# A minibinder against a Rhodobacterales exonuclease domain

The target is an exonuclease domain-containing protein from Rhodobacterales.

Target sequence: MLIFMDFEASSLASDSWPIEIGLSWIDPDGTVHSVGKLIRPDPAWQETAWSEQSADVHRIPRSDLDDADPAEEVARWAIDTIGDARLIADAPEFDQRWLDRLLSTSPNPPTLPIYDFHQAAWTAFTKDGNPISAALDAVYEKRERRRTVHRAAQDAADLAHAWRAGLRVLGRLP

Starting binder: DERRERRIYRRMYEHLARYLRRAAPGDAFYPNDPDFLAALDGLDPDFFPDFREAVRNFLRKYRELLAAE

Predicted starting complex, target first:
Amino acid sequence: MLIFMDFEASSLASDSWPIEIGLSWIDPDGTVHSVGKLIRPDPAWQETAWSEQSADVHRIPRSDLDDADPAEEVARWAIDTIGDARLIADAPEFDQRWLDRLLSTSPNPPTLPIYDFHQAAWTAFTKDGNPISAALDAVYEKRERRRTVHRAAQDAADLAHAWRAGLRVLGRLP
Amino acid sequence: DERRERRIYRRMYEHLARYLRRAAPGDAFYPNDPDFLAALDGLDPDFFPDFREAVRNFLRKYRELLAAE
Repeated sequence: MLIFMDFEASSLASDSWPIEIGLSWIDPDGTVHSVGKLIRPDPAWQETAWSEQSADVHRIPRSDLDDADPAEEVARWAIDTIGDARLIADAPEFDQRWLDRLLSTSPNPPTLPIYDFHQAAWTAFTKDGNPISAALDAVYEKRERRRTVHRAAQDAADLAHAWRAGLRVLGRLP
Repeated sequence: DERRERRIYRRMYEHLARYLRRAAPGDAFYPNDPDFLAALDGLDPDFFPDFREAVRNFLRKYRELLAAE
């Protein structure tokens, strides 16, 4: 099972922390499902990593995080929701740091590797080592049509919708 | 038709090239075949071992498509 994921974060710096997690997947009936959660920062995370430049992008007020579920609770929820699924993101080097930081608020955190969307798509939409051009075209055309809104659930769902467009070309949707 | 196929391959190439400029080690560049293949070889596709083969087969077909023009 594949789960597409995205984060919004306090900044892009190495000490940044996650502020929103988004997960999305394609149900067996072909419906895209998504869920997102704001994250109340762990007390150990440094407030100085909150940047106004990143806030101008995601538009999440700092005060909205004060009412969010605690990071440890969101981490437990994420572990349970992901299970043994494979995680896919558009820029996994950033999302991996934020996921690792989130899961570290939980005791004995698992390692949940995040894999690259492009490598996954170019592997999944092939036959005998040859890309299925119509399927990959549908994937990337869908990516071009959907606007990034910088909210984690919606941005994760955009990846799932693009993947679903490829599956539709392959006749792999009910 | 051949014109539609060229447009499809161009889109695939442009998205792949943009990805490689971000993900591969080193400075951003516009791939030609040697620079593109060098960027591809710089990735670690441990989870997706067939990715490199798929891209190489794509580039061969794209070159053939451009040469027919």

All structures and changes in binding described here are computed predictions, and none has been checked by experiment.

## Contacts from helices 1 and 3

The first mutant changes Tyr9 to Arg and Arg11 to Met in the binder's helix 1. Tyr9 rests against the target's Ser133, while Arg11 forms salt bridges with the target's Asp137 and Glu144 and lies along Tyr140 and Glu141. This variant looks, in the prediction, like a far worse binder than the starting design, which remains the running best. It has no reliable bound position, so new contacts cannot be read. Removing a positive charge from an acidic patch is a plausible cost, but either mutation could be responsible.

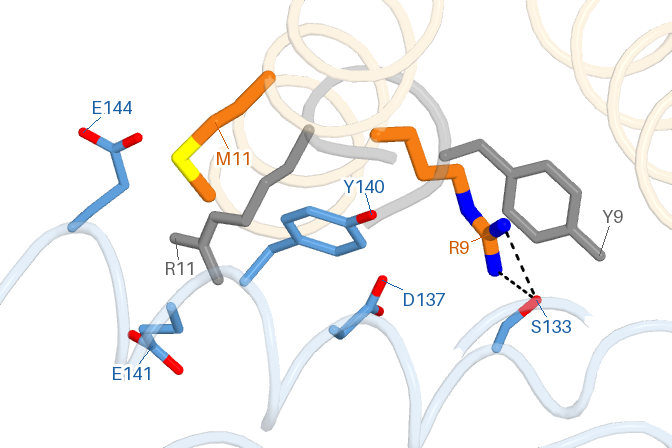
Arg11 to Met and Tyr9 to Arg near the target's Ser133, Asp137 and Glu144, with old side chains in gray, new ones in orange and target residues in blue. Only one of the repeated predictions is pictured each time, with dashes for its possible hydrogen bonds; some don't hold up in repeat predictions, and the text doesn't count them.

Next comes Phe58 to Tyr in helix 3, where the original ring lies against the target's Trp122. The mutant looks like a predicted step backward and is dropped. Tyr58 keeps the Trp122 contact and also reaches Pro131, so the contacts alone do not explain the loss. Perhaps the added hydroxyl sheds water in this nonpolar spot without finding a hydrogen-bond partner.

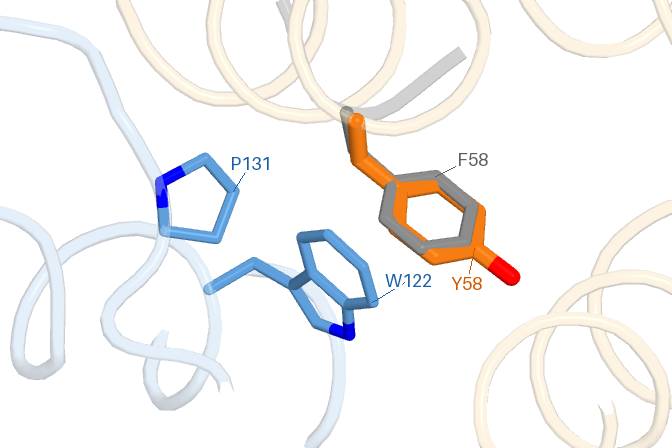
Phe58 to Tyr beside the target's Trp122 and Pro131.

Also in helix 3, Phe51 to Tyr is paired with Asn57 to Glu. Phe51 sits against the target's Gln119 and Trp122, and Asn57 hydrogen-bonds to the backbone of its Gly129. Swapped into the running best, these changes are predicted to impair binding severely. No convincing complex emerges. Tyrosine may bring a hydroxyl into a snug site, and glutamate lacks asparagine's hydrogen-bond donor, but the two effects cannot be separated.

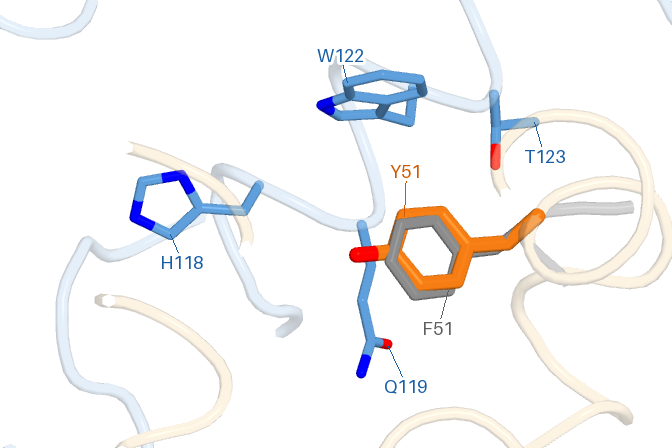
Phe51 to Tyr among the target's His118, Gln119, Trp122 and Thr123.

The following mutant combines Tyr30 to Ile with Ala54 to Ile. Tyr30 is a loop residue with no lasting target contact, and Ala54, in helix 3, touches only the target's Pro131. With both isoleucines in place, the binder is predicted to outbind the running best, and it takes over that role. Ile54 reaches the target's Trp122, Thr126 and Gly129 as well as Pro131, and the binder's Met12 now meets Pro131 too. Ile30 stays clear of the target. Filling a hollow that alanine leaves open is the likeliest explanation, although an indirect contribution from position 30 cannot be excluded.

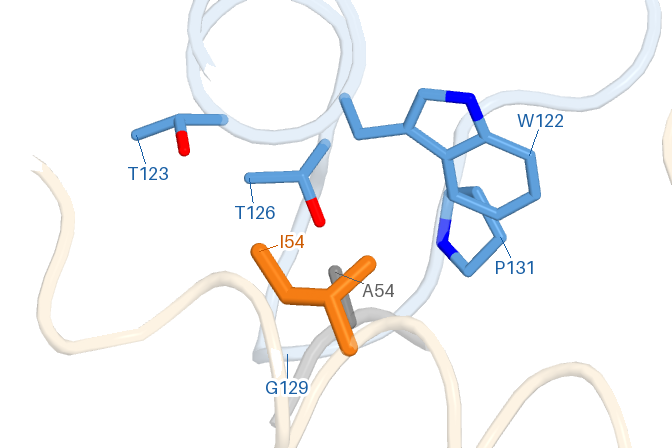
Ala54 to Ile among the target's Trp122, Thr126, Gly129 and Pro131.

## The binder's loop and helix 3

Phe47 to Gln alters the loop before helix 3, where the phenylalanine leans on the target's Tyr115. If tested, this mutant is expected to come out ahead of the running best, so Gln47 is carried forward. It still touches Tyr115 and adds hydrogen bonds to the backbone of the target's Ile114 and Asp116. A glutamine amide can both donate and accept hydrogen bonds, which probably lets it satisfy backbone groups that a phenyl ring can only cover.

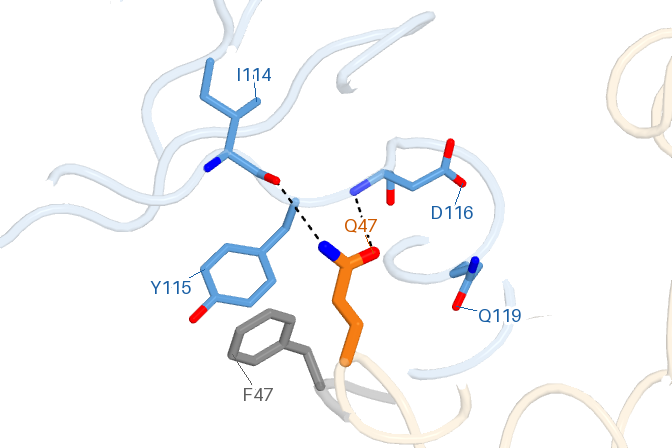
Phe47 to Gln beside the target's Ile114, Tyr115 and Asp116.

Asn57 to His replaces the binder side chain that hydrogen-bonds to the target's Gly129 backbone. The modelled variant looks like a worse binder than the running best and is set aside. His57 only grazes Gly129 and Asn130, and the hydrogen bond is gone. Farther away, the binder's Arg11 loses its packing with Tyr140, Glu141 and Glu144. The simplest reading is that the rigid ring cannot place a donor where the small amide does.

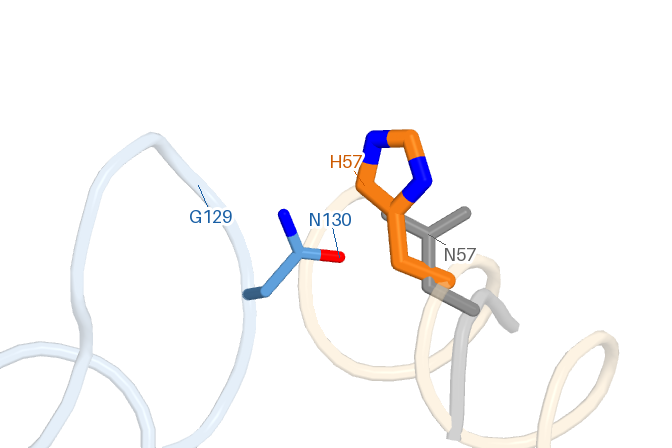
Asn57 to His next to the target's Gly129 and Asn130.

Leu43 to Phe and Phe51 to Asp come together. Leu43, in the binder's loop, just brushes the target's Gln119, while Phe51 covers Gln119 and Trp122. Judged by the prediction, this mutant is a large step backward, with no trustworthy binding arrangement. Burying a carboxylate in place of an aromatic ring is usually costly, making Asp51 the stronger suspect, though Phe43 is never examined alone.

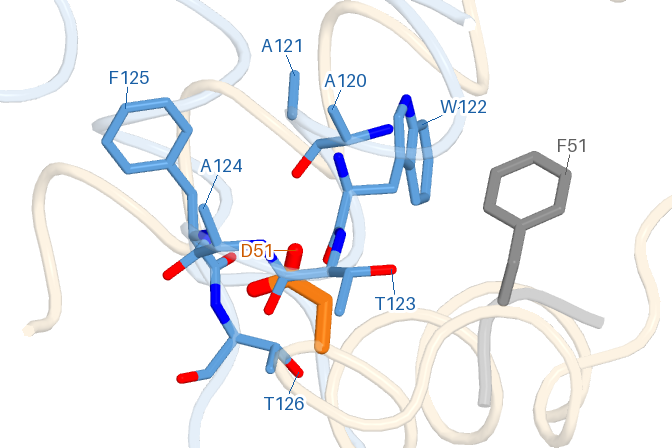
Phe51 to Asp, with the variant laid onto the earlier design's pose, near the target's Trp122, Thr123 and Thr126.

Phe51 to Met changes that same contact with Gln119 and Trp122 on its own. Placed in the running best, it impairs predicted binding, so phenylalanine stays. Met51 touches both target residues, and the binder's Leu43 settles more firmly against Gln119. Since the partners are preserved, the difference may lie in the quality of the fit: a flat, rigid ring offers a broader face than a flexible chain and gives up less freedom on binding.

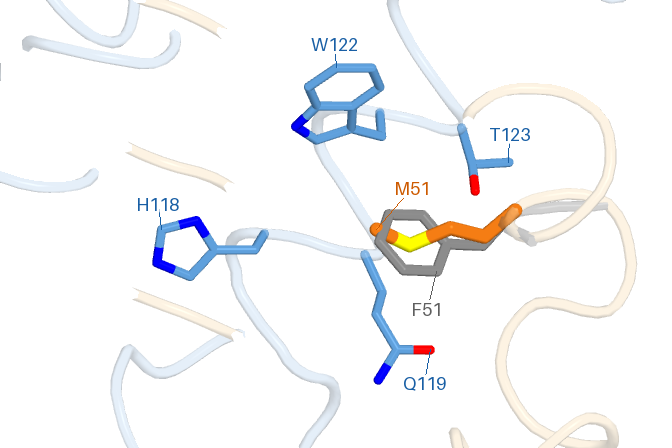
Phe51 to Met beside the target's Gln119 and Trp122.

## The acidic patch and the surface around Trp122

Arg11 to Phe is combined with Ile54 to Ser. Arg11 pairs with the target's Asp137 and Glu144, and Ile54 fills the space among Trp122, Thr126, Gly129 and Pro131. With these mutations, the binder is predicted to underperform the running best. Phe11 lies against Tyr140, Glu141 and Glu144 but cannot form salt bridges. Ser54 hydrogen-bonds to Thr126 and the Trp122 backbone, while the binder's Met12 loses Pro131. The new hydrogen bonds apparently do not repay the combined loss of charge pairing and nonpolar bulk.

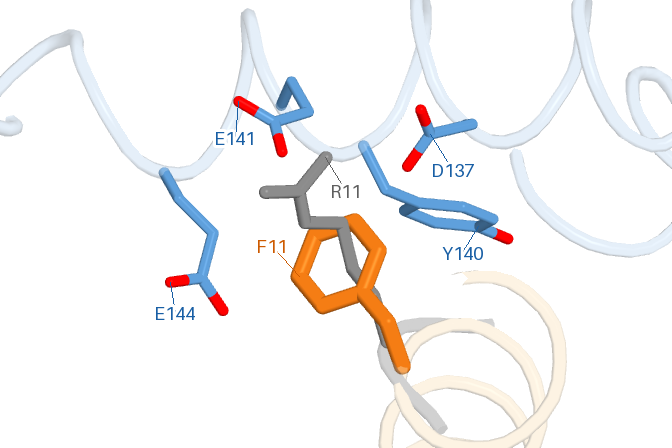
Arg11 to Phe facing the target's Asp137, Tyr140, Glu141 and Glu144.

One turn along helix 1 comes His15 to Arg. The histidine rests against the target's Tyr140 and Glu144 and hydrogen-bonds to the latter. This mutant is expected to come out level with the running best, and His15 is retained. Arg15 forms salt bridges with Asp137 and Glu144 and keeps the Tyr140 contact, and the binder's Met12 gains Asp137 and Tyr140. However, Arg11 loses its packing with Tyr140, Glu141 and Glu144. The two arginines seem to compete for one patch, so gains and losses may cancel.

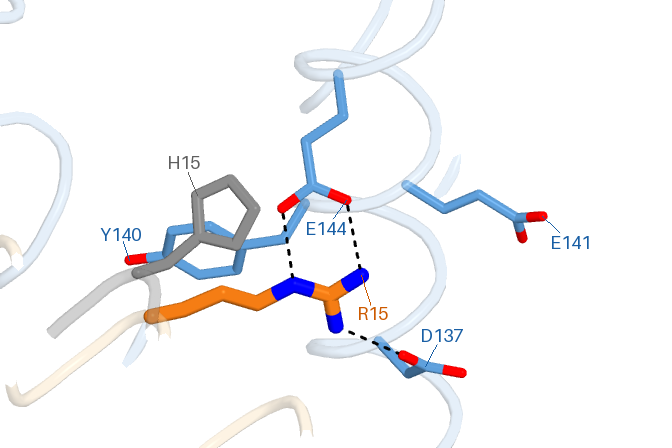
His15 to Arg near the target's Asp137, Tyr140 and Glu144.

Met12 to Asn changes a helix 1 residue nestled among the target's Trp122, Pro131, Ser133 and Leu136. In the prediction, the variant looks neither better nor worse than the running best, which stays as it is. Asn12 still touches Trp122 and Leu136 and adds hydrogen bonds to the backbone of Ser133 and Asp137. The binder's Tyr19 gains packing with Gln119, while Arg11, Ile54 and Val55 each give up some contact. This looks like an even trade of nonpolar packing for hydrogen bonding.

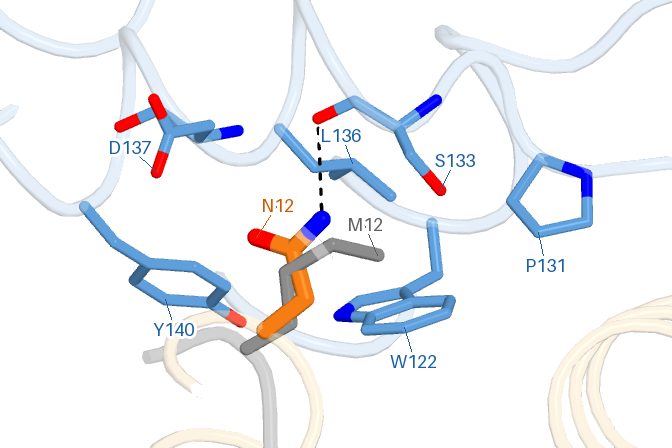
Met12 to Asn among the target's Trp122, Ser133, Leu136 and Asp137.

Arg11 to Pro and Phe51 to Val alter both the binder's salt bridges to Asp137 and Glu144 and its ring against Gln119 and Trp122. This mutant looks like a major step backward in predicted binding, and its placement on the target is unresolved. Proline lacks the backbone NH that a helix needs, and valine is much shorter than phenylalanine. Either could undermine the interface.

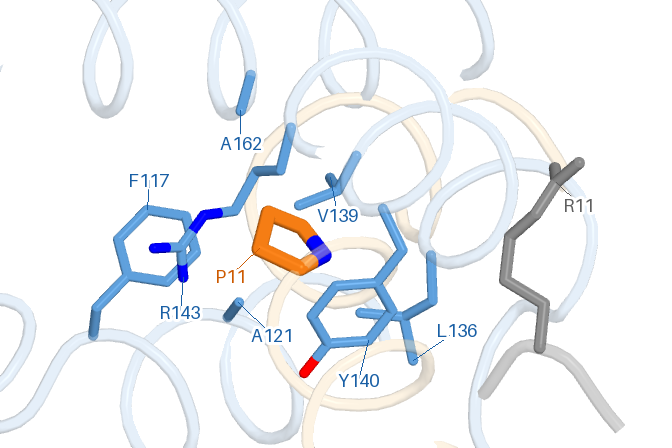
Arg11 to Pro, with the variant laid onto the earlier design's pose, shown with the target's Leu136, Val139, Tyr140 and Arg143.

The next mutant carries His15 to Phe, Leu16 to Lys and Tyr19 to Pro, all in helix 1. His15 hydrogen-bonds to the target's Glu144, Leu16 touches Trp122, and Tyr19 lies against His118 while hydrogen-bonding to Asp116 and Gln119. Introduced into the running best, the changes sharply impair predicted binding, leaving no dependable model of the complex. Together they remove hydrogen-bonding groups, put a charge at a nonpolar contact and probably distort the helix. Their individual shares are unknown.

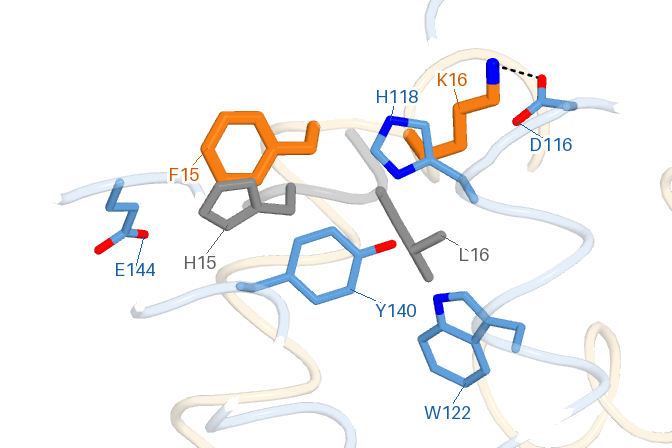
His15 to Phe and Leu16 to Lys, with the target's Trp122, Tyr140 and Glu144.

Another combination is Arg11 to Ser, His15 to Phe and Phe51 to Leu. The first two original residues engage the target's acidic patch around Glu144, and the third covers Gln119 and Trp122. With these in place, the binder is predicted to fall far short of the running best. Ser11 makes no persistent contact, and Phe15 keeps only Tyr140. Leu51 retains Gln119 and Trp122, but the binder's Ile54 and Val55 slip off Trp122, and Met12 leaves Pro131. Losing the polar links to the acidic patch while loosening the nonpolar center probably compounds the damage.

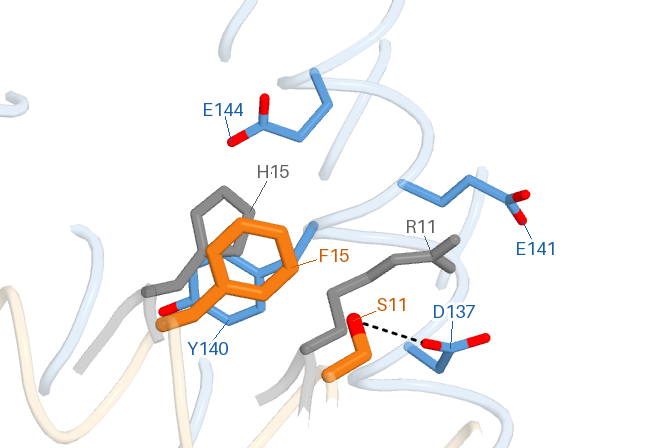
His15 to Phe and Arg11 to Ser opposite the target's Asp137, Tyr140 and Glu144.

## Around Ser133, Pro131 and Gln119

Ile8 to His, Tyr9 to Ser and Ile54 to Tyr are tried together. Ile8 touches the target's Ser133 and Asp137, Tyr9 touches Ser133, and Ile54 sits between Trp122 and Pro131. If tested, this mutant is expected to land far behind the running best. The prediction settles on no clear bound arrangement. Tyrosine may be too large for the hollow that isoleucine fills, though altered packing over Ser133 could matter as much.

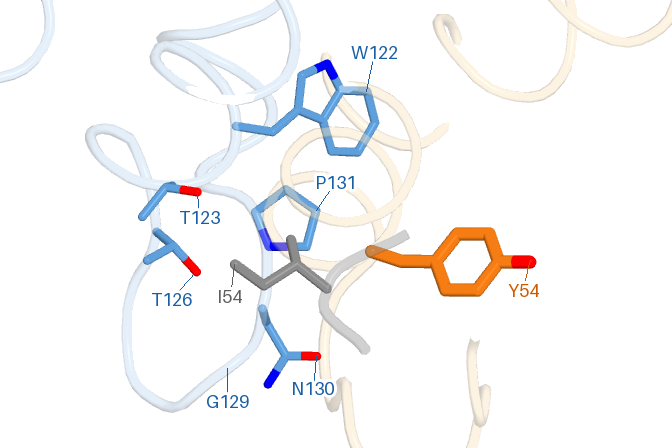
Ile54 to Tyr, with the variant laid onto the earlier design's pose, among the target's Trp122, Thr126, Gly129 and Pro131.

Ile8 to His appears again, now with Phe48 to Ile and Val55 to Tyr. Besides Ile8's contacts with Ser133 and Asp137, this involves Phe48's seat among the target's Tyr115, Gln119, Ala120 and Thr123, and Val55's contact with Trp122. The variant looks like a far worse predicted binder than the running best and cannot be placed with confidence. Ile48 might underfill its site and Tyr55 might crowd its own, but His8, shared with the previous mutant, is also a suspect.

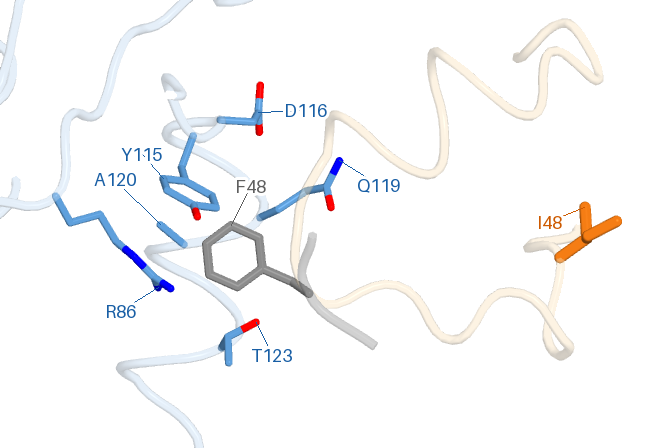
Phe48 to Ile, with the variant laid onto the earlier design's pose, near the target's Tyr115, Gln119, Ala120 and Thr123.

Met12 to Asn returns alongside Pro31 to Arg and Pro45 to Thr. Met12 touches the target's Trp122, Pro131, Ser133 and Leu136, whereas neither loop proline makes a stable target contact. This mutant looks like a predicted improvement and becomes the running best. Asn12 again hydrogen-bonds to the Ser133 and Asp137 backbone while touching Trp122 and Leu136. Arg31 stays off the target, and Thr45 skims Gln119. The binder's Asp44 backbone gains a hydrogen bond to Gln119, and Tyr19 adds packing there, although Arg11 loses its packing with Tyr140, Glu141 and Glu144.

Because Asn12 alone is neutral, the loop mutations probably contribute, by themselves or together with it. Replacing Pro45 may let the neighboring backbone turn toward Gln119, but no mutant isolates that effect.

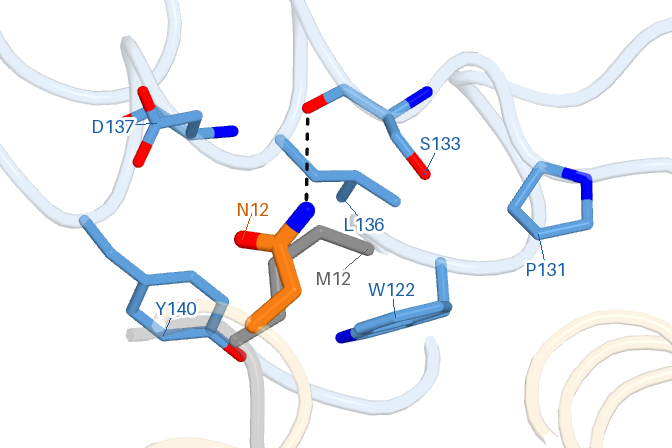
Met12 to Asn beside the target's Trp122, Ser133, Leu136 and Asp137.

Phe48 to Trp is paired with Phe58 to Leu. Phe48 occupies the site formed by the target's Tyr115, Gln119, Ala120 and Thr123, and Phe58 now touches both Trp122 and Pro131. Swapped into the running best, the pair greatly impairs predicted binding and is not kept. Both new residues preserve those partners, and Trp48 also reaches Arg86. Elsewhere, the binder's Gln47 trades its Ile114 backbone bond for one to Tyr115, and Asn12 shifts toward Ser133, losing Leu136 and the Asp137 backbone bond. The larger ring may push the binder out of register, or leucine may cover Trp122 less well.

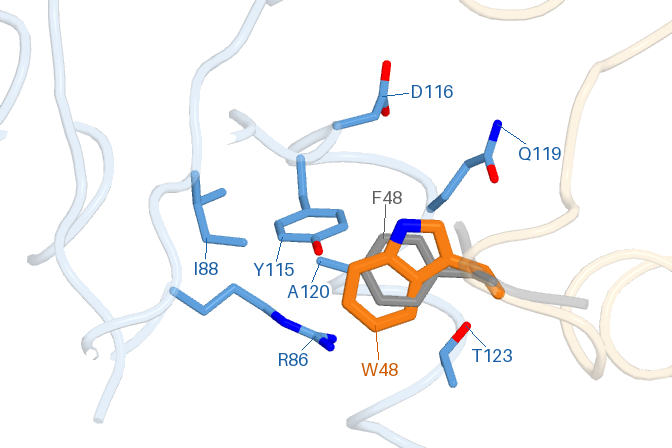
Phe48 to Trp among the target's Arg86, Tyr115, Gln119 and Thr123.

## The interface as a whole

The best design carries Met12 to Asn, Tyr30 to Ile, Pro31 to Arg, Pro45 to Thr, Phe47 to Gln and Ala54 to Ile. It is predicted to bind far better than the starting design, with a confidently modelled interface.

Final binder: DERRERRIYRRNYEHLARYLRRAAPGDAFIRNDPDFLAALDGLDTDQFPDFREIVRNFLRKYRELLAAE

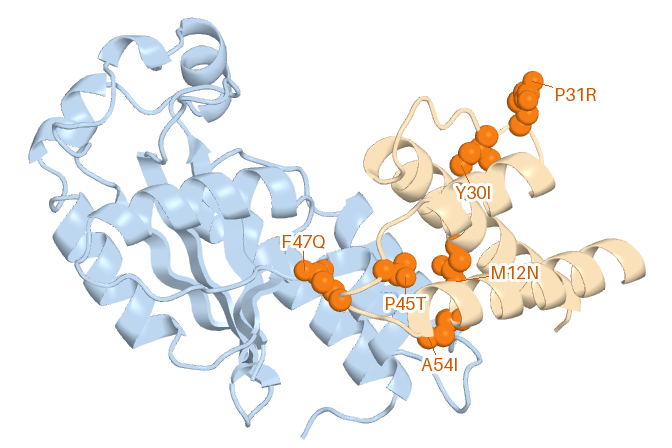
The final complex, with the target in pale blue, the binder in pale orange and side chains that differ from the start as orange spheres.

The predictions favor a closely fitted nonpolar center around the target's Trp122, built from the binder's Leu16, Phe51, Ile54 and Phe58, with Phe48 nearby against Tyr115 and Thr123. Phenylalanine is preferred over methionine at 51 and over tyrosine at 58. The evidence for a medium-sized nonpolar residue at 54 and for phenylalanine at 48 comes from combined mutations and is less direct.

Around that center, the predictions favor amides that reach the target's backbone: Gln47 to Ile114 and Asp116, and Asn57 to Gly129. Position 12 accepts either methionine or asparagine. The best design also keeps Ile8 and Tyr9 over Ser133, Arg11 paired with Asp137, His15 bonded to Glu144, Tyr19 bonded to Asp116 and Gln119, and Arg22 bonded to the Asp90 backbone. Its loop, with threonine at 45, adds a backbone bond to Gln119.

The predictions argue against histidine at 57 and suggest no gain from a second arginine at 15. Since they come from combined mutations, the remaining cautions are more tentative: avoid prolines within helix 1, charged or oversized side chains in the nonpolar center, and stripping away the polar residues that face the acidic patch.